# Side-chain swaps in a minibinder for DEKNAAC104042

The target is DEKNAAC104042, from Brettanomyces.

Target sequence: MPFTTTLATTIVPDFQILLTVPTNSDAHTIPITLHVSKEGANTKLGAYVYSIVDTRRSERTVYQSLLNNSDEESVDLAKKLGTLVSRRYSVPSYVSVSGEVGIEEYLPMSREVIRVIEEQGMS

Starting binder: GLKFEDYGARAQAIILSFFAYASYYPPYRENPEELKRELKRYLNEQKEKFPELAPAFDAYIAEVDQ

Modelled complex:
Amino acid sequence: MPFTTTLATTIVPDFQILLTVPTNSDAHTIPITLHVSKEGANTKLGAYVYSIVDTRRSERTVYQSLLNNSDEESVDLAKKLGTLVSRRYSVPSYVSVSGEVGIEEYLPMSREVIRVIEEQGMS
Amino acid sequence: GLKFEDYGARAQAIILSFFAYASYYPPYRENPEELKRELKRYLNEQKEKFPELAPAFDAYIAEVDQ
Repeated sequence: MPFTTTLATTIVPDFQILLTVPTNSDAHTIPITLHVSKEGANTKLGAYVYSIVDTRRSERTVYQSLLNNSDEESVDLAKKLGTLVSRRYSVPSYVSVSGEVGIEEYLPMSREVIRVIEEQGMS
Repeated sequence: GLKFEDYGARAQAIILSFFAYASYYPPYRENPEELKRELKRYLNEQKEKFPELAPAFDAYIAEVDQ
């Protein structure tokens, strides 16, 4: 497969991160998929957001589509993470957030997401 | 059989990640039979990584083979 799937469990914050990244990030723009769940039984995908960035303009505008609805905070978190990933790596992203995850978790979660992505060789 | 909505979030996410990727990979888009073969190979590999998800992946593979 031209991408790898990785599961990372963070201790602080208490998340599971399921990440798919391209094995070759050269000339082809291959999406990153990111699925975040908080500890506890959650059997539903939750919020699911598609993000793309316009790299042809200096504003680097991010355009987003909500592919699966959920509670407002999970949707906001999926949008924030999608913006972060697509902006930082200049790739499309698919982000889901499962479980009861509040917006206050964004900063610690974003740090863990970046760490896990960069451990897979993306920069 | 077991419906997609009952697979659980992690299995759903793994399946959706394949199709998110396939939309950016012309050989998979241009050949439906190759797409189907690669999907099945991918899910069989994921069963090795995530053996607890095998019932969901087996159900999906069986549905695709119909």

Every structure and every effect on binding described here comes from computation rather than experiment.

Step 1. In our computational screen, swapping the binder's A to E at position 9, R to A at 10, Y to T at 21 and Y to E at 24 is predicted to weaken binding greatly. No reliable complex emerges. In the starting design, our incumbent, A9 makes a backbone hydrogen bond with target T43, R10 bonds to target Q16, and both tyrosines lie against target prolines. Stripping away the rings may be costly, but simultaneous swaps obscure the cause.

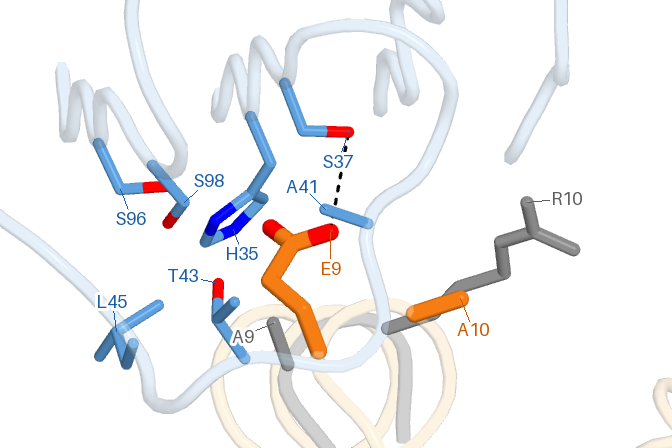
A to E at 9 and R to A at 10 near target H35 and T43, with old side chains gray, new ones orange and target residues blue. Here and below, any dashes link polar atoms that lie close in one sampled model; only those that persist from model to model count as bonds in the text.

Step 2. Swapping A to E at position 13, F to E at 18 and Y to Q at 21 strongly disfavors predicted binding. The model cannot place this variant with confidence. The incumbent's A13 touches target H35 and its F18 touches target M1, so the glutamates may be putting charge where nonpolar contact is preferred.

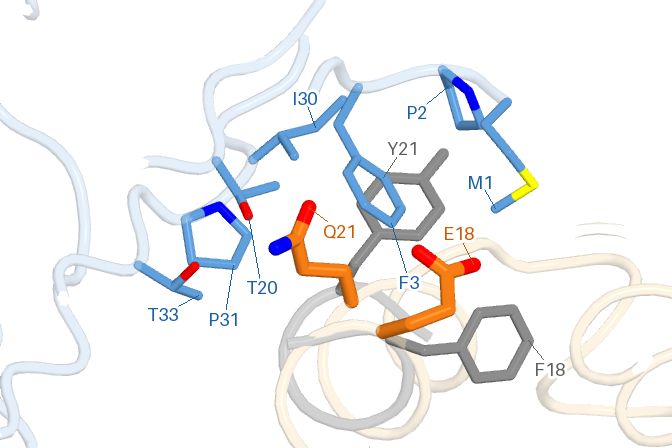
Y to Q at 21 and F to E at 18, overlaid on the earlier pose near target M1, F3 and I30.

Step 3. Once A to P at position 9, R to Q at 10, A to L at 13 and L to G at 16 are in the sequence, expected affinity is much lower. The docking is again uncertain. Proline and glycine both tend to destabilize helices, and glycine also removes the side chain that meets target L45 and Y48.

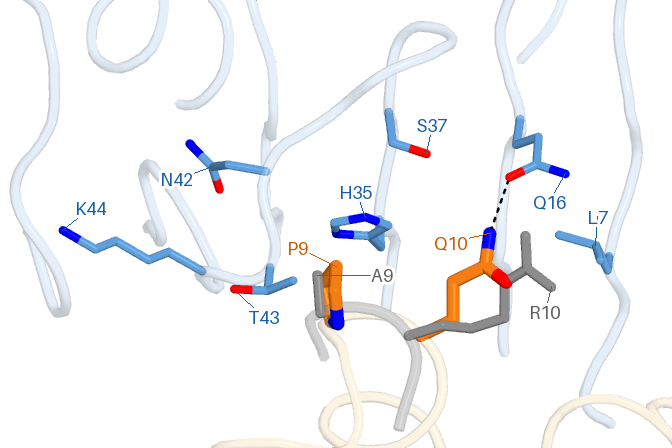
A to P at 9 and R to Q at 10 near target Q16 and T43.

Step 4. The predicted effect of L to F at position 16, F to L at 18, Y to N at 24 and K to E at 49 is detrimental. Binder F16 keeps the leucine's partners, and L18 shifts from target M1 to F3. The shorter N24 still touches target P31 but loses P92 and the hydrogen bond to Y50, while E49 gives up the lysine's bond to the target T5 backbone. Either loss could matter.

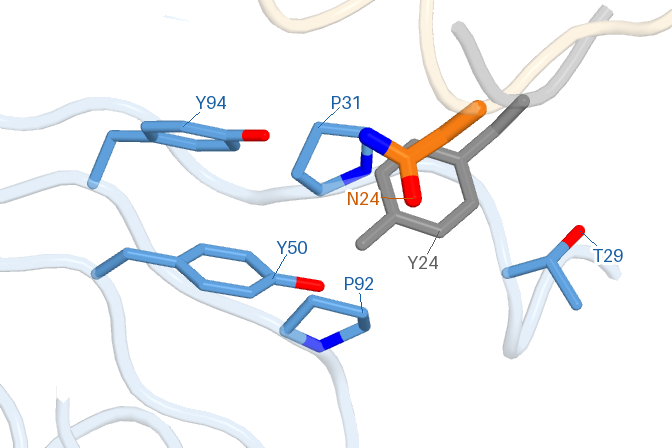
Y to N at 24 near target P31, Y50 and P92.

Step 5. Swapping Q to K at position 12, I to A at 14, Y to A at 21 and K to E at 49 is predicted to weaken binding. Binder K12 gains contact with target L45, but A14 only grazes target L18, and A21 keeps target F3 while losing P2 and I30. The alanines probably leave nonpolar surface uncovered, and the bond to target T5 disappears again.

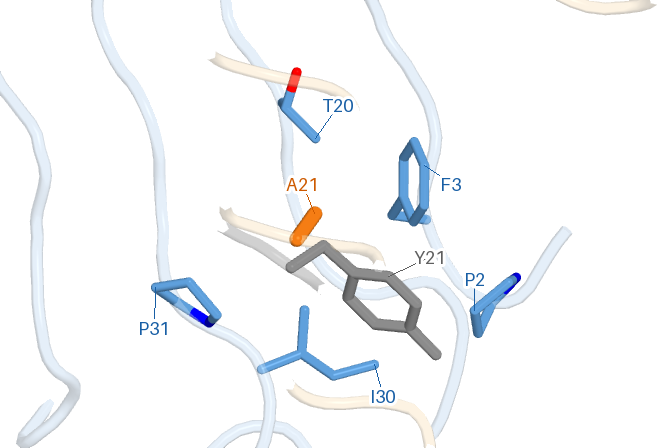
Y to A at 21 near target P2, F3 and I30.

Step 6. Swapping A to T at position 9, S to N at 17 and A to S at 20 heavily disfavors modelled binding. No dependable arrangement is found. The incumbent's S17 hydrogen-bonds to target T33 and H35, and its A20 rests against target Y94. Even modestly larger side chains may crowd these close contacts.

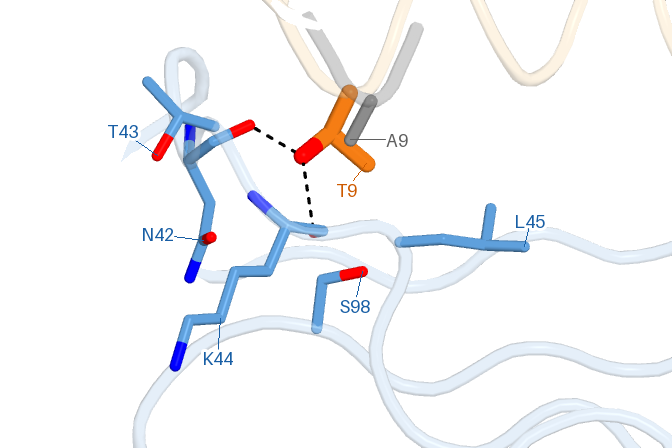
A to T at 9 near target T43 and K44.

Step 7. With A to S at position 13, I to T at 14, Y to M at 24 and Y to L at 42, expected affinity is far lower. The binder's placement is unresolved. Plausibly, threonine suits target L18 less than isoleucine does, and the lost rings uncover target P31, M1 and F3.

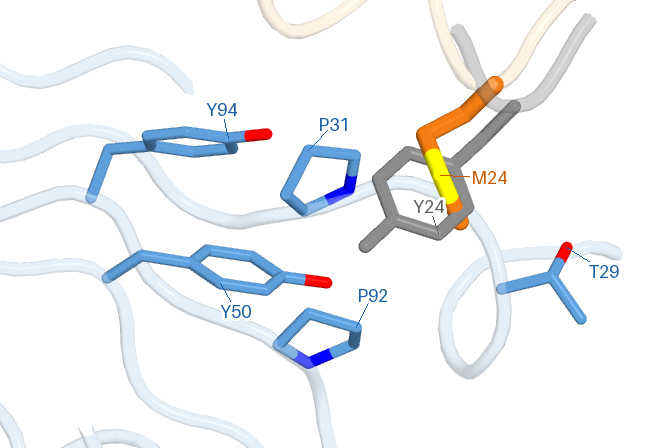
Y to M at 24 near target P31, Y50 and P92.

Step 8. The computed effect of L to F at position 16, S to E at 17, R to Q at 41 and E to Y at 45 is severely detrimental. There is no trustworthy complex to inspect. Binder positions 41 and 45 only brush target M1 in the incumbent, and F16 docks in step 4. Suspicion therefore falls on the long, charged E17 beside target T33 and H35.

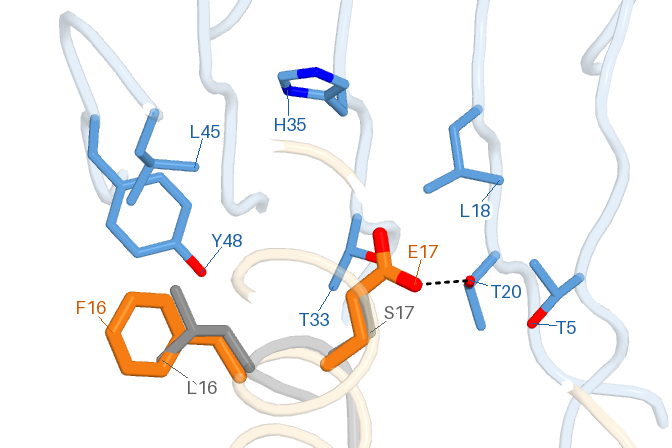
S to E at 17 and L to F at 16 near target T33, H35 and Y48.

Step 9. Swapping A to Y at position 9, R to M at 10, I to Y at 14 and S to L at 17 is predicted to weaken binding sharply. The model settles on no convincing fit. These swaps add considerable bulk to the binder's first helix, which may hold it off the target strands carrying L18, T33 and H35.

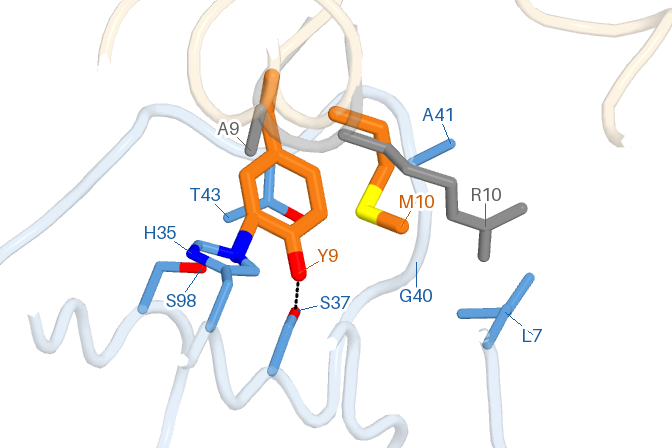
A to Y at 9 and R to M at 10 near target L7, H35 and T43.

Step 10. Swapping R to N at position 10, A to I at 13, Y to F at 25 and Q to N at 46 has a roughly neutral influence on predicted binding. Binder I13 reaches beyond target H35 to L18, L45, Y48 and S96, and F25 adds target F3. However, N10 trades target L7 and Q16 for L18, and binder Y24 loses its bond to target Y50. Gains and losses may cancel, and the starting design remains the incumbent.

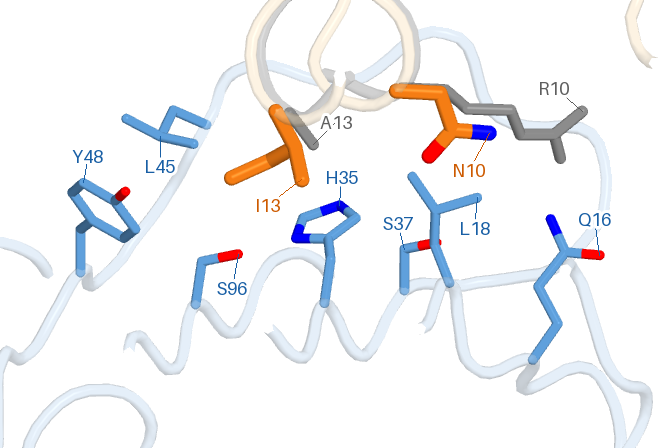
A to I at 13 and R to N at 10 near target Q16, L18 and H35.

Step 11. Once L to E at position 16, Y to K at 24, Y to F at 25 and Y to W at 42 are present, expected affinity is much lower. No binding mode is credible. Since F25 is tolerated in step 10, likelier causes are the new charges facing target L45 and P31, or the larger ring beside target M1 and F3.

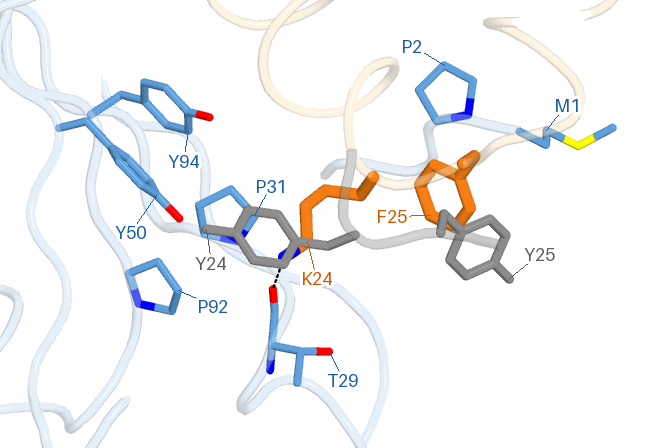
Y to K at 24 and Y to F at 25 near target P2, P31 and Y50.

Step 12. The predicted effect of A to S at position 9, S to A at 17 and F to M at 50 is favorable. Binder S9 keeps the backbone bond with target T43 and adds a hydrogen bond to H35. Binder A17 gives up the serine's bonds but still touches target T33, suggesting that small size matters more there than a hydroxyl. The flexible M50 reaches target L18 as well as L7. All three swaps enter the new incumbent.

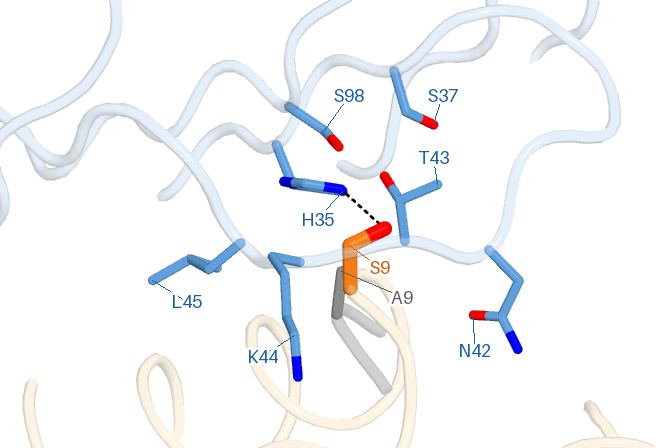
A to S at 9 near target H35 and T43.

Step 13. Swapping A to D at position 17, Y to F at 21, Y to H at 24 and E to P at 38 is predicted to weaken binding greatly. The complex becomes uncertain. In the current incumbent, Y21 hydrogen-bonds to the backbone of target T20 and P31, which a phenylalanine side chain cannot do. Binder D17 also brings charge beside target T33, and P38 may distort its helix.

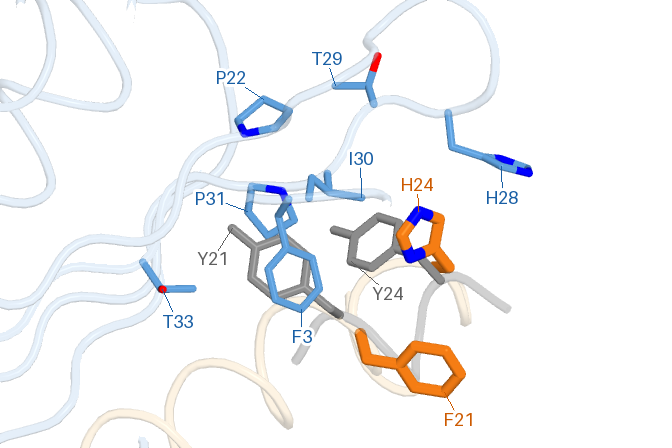
Y to F at 21 and Y to H at 24 near target P22, I30 and P31.

Step 14. Swapping Y to Q at position 21, P to A at 27, E to I at 34 and E to Q at 63 favors predicted binding. Only position 21 steadily contacts the target. Its glutamine keeps the bond to the target P31 backbone and touches F3 and T20, while binder F18 and Y25 gain contact with target F3. The other swaps may act through the fold, so credit stays shared, and all four join the incumbent. Q21 also appears in step 2, a reminder that a losing set can hide an acceptable swap.

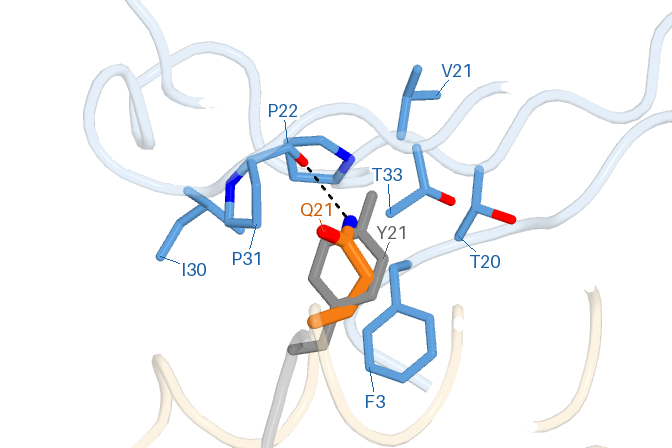
Y to Q at 21 near target F3, T20 and P31.

Step 15. With S to V at position 9, Y to I at 25, Y to M at 28 and K to T at 49, expected affinity is far lower. Binder I25 keeps the tyrosine's partners, but M28 loses target P2. Binder V9 touches target H35 without hydrogen-bonding to it, and T49 loses the bond to target T5. Added nonpolar contact at position 9 apparently cannot offset these losses.

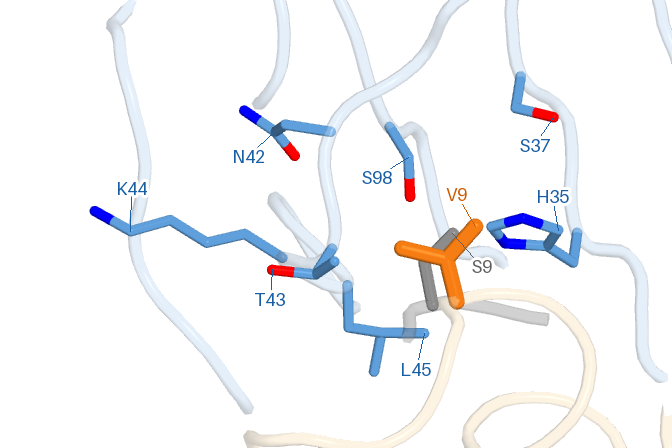
S to V at 9 near target H35, T43 and K44.

Step 16. The computed effect of R to V at position 10, I to L at 14, Y to L at 42 and K to Y at 49 is strongly detrimental. Binder L14 still meets target L18, but V10 only skims it. Binder L42 keeps target M1 while losing F3 and T5. Positions 42 and 49 both lose their hydrogen bonds to target T5, probably loosening this edge of the interface.

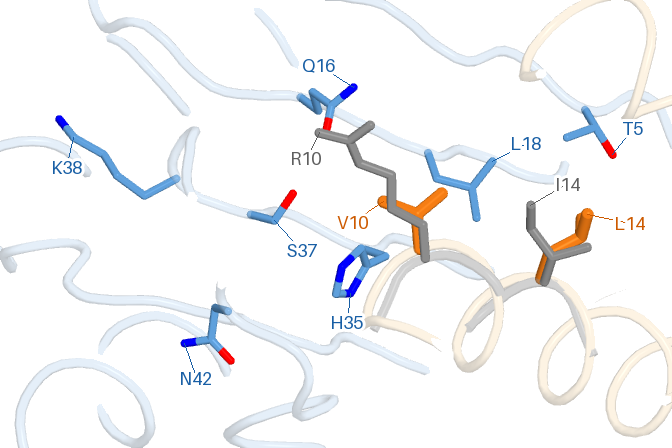
R to V at 10 and I to L at 14 near target Q16 and L18.

Step 17. Swapping L to K at position 2, A to F at 20, A to S at 56 and D to E at 65 is predicted to strengthen binding. Where alanine reaches only target Y94, binder F20 also meets Y48 and L67. Binder Q21 and Y24 gain hydrogen bonds to target T33 and Y94, respectively, though S9 loses its bond to target H35. The other swapped positions make no steady contact, so the ring covering a hydrophobic patch is the likeliest cause, although it is not tested alone. All four swaps are kept.

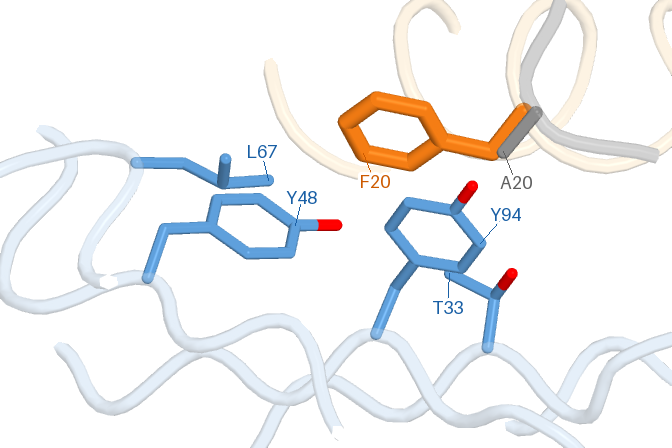
A to F at 20 near target Y48, L67 and Y94.

This last incumbent combines steps 12, 14 and 17. It is the best design overall, with a confidently modelled interface and far better predicted binding than the start.

Final binder: GKKFEDYGSRAQAIILAFFFQASYYPAYRENPEILKRELKRYLNEQKEKMPELAPSFDAYIAQVEQ

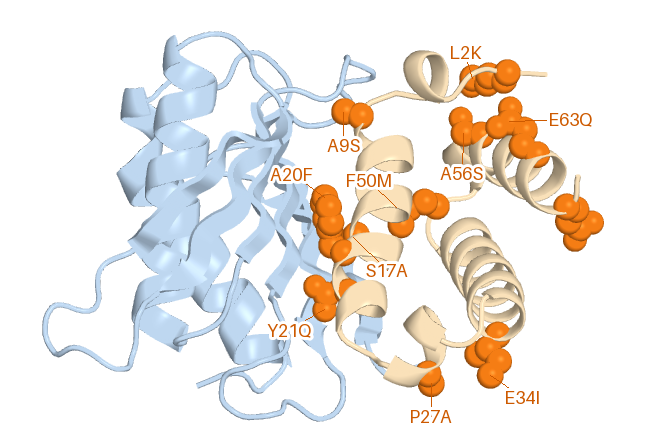
The final complex, with the target pale blue, the binder pale orange and side chains that differ from the start as orange spheres.

The predictions favor a first helix with small residues at binder positions 9 and 17, beside target T43 and T33. They favor nonpolar side chains at 13, 14 and 16 against target H35, L18 and Y48, an aromatic ring at 20 against Y48, L67 and Y94, and a hydrogen-bond donor at 21 for the target P31 backbone.

Around that core, they favor Y24 against target P31 and Y94, and rings at binder positions 18, 25, 28 and 42 around target M1, P2 and F3. Binder Y42 and K49 supply hydrogen bonds to target T5, while M50 covers target L7 and L18.

The swaps to avoid appear to be bulk or charge at 9 and 17, acidic residues on the nonpolar contacts, helix breakers, and replacements for Y24, Y42 or K49. Because every swap is made alongside others, each of these preferences remains an inference.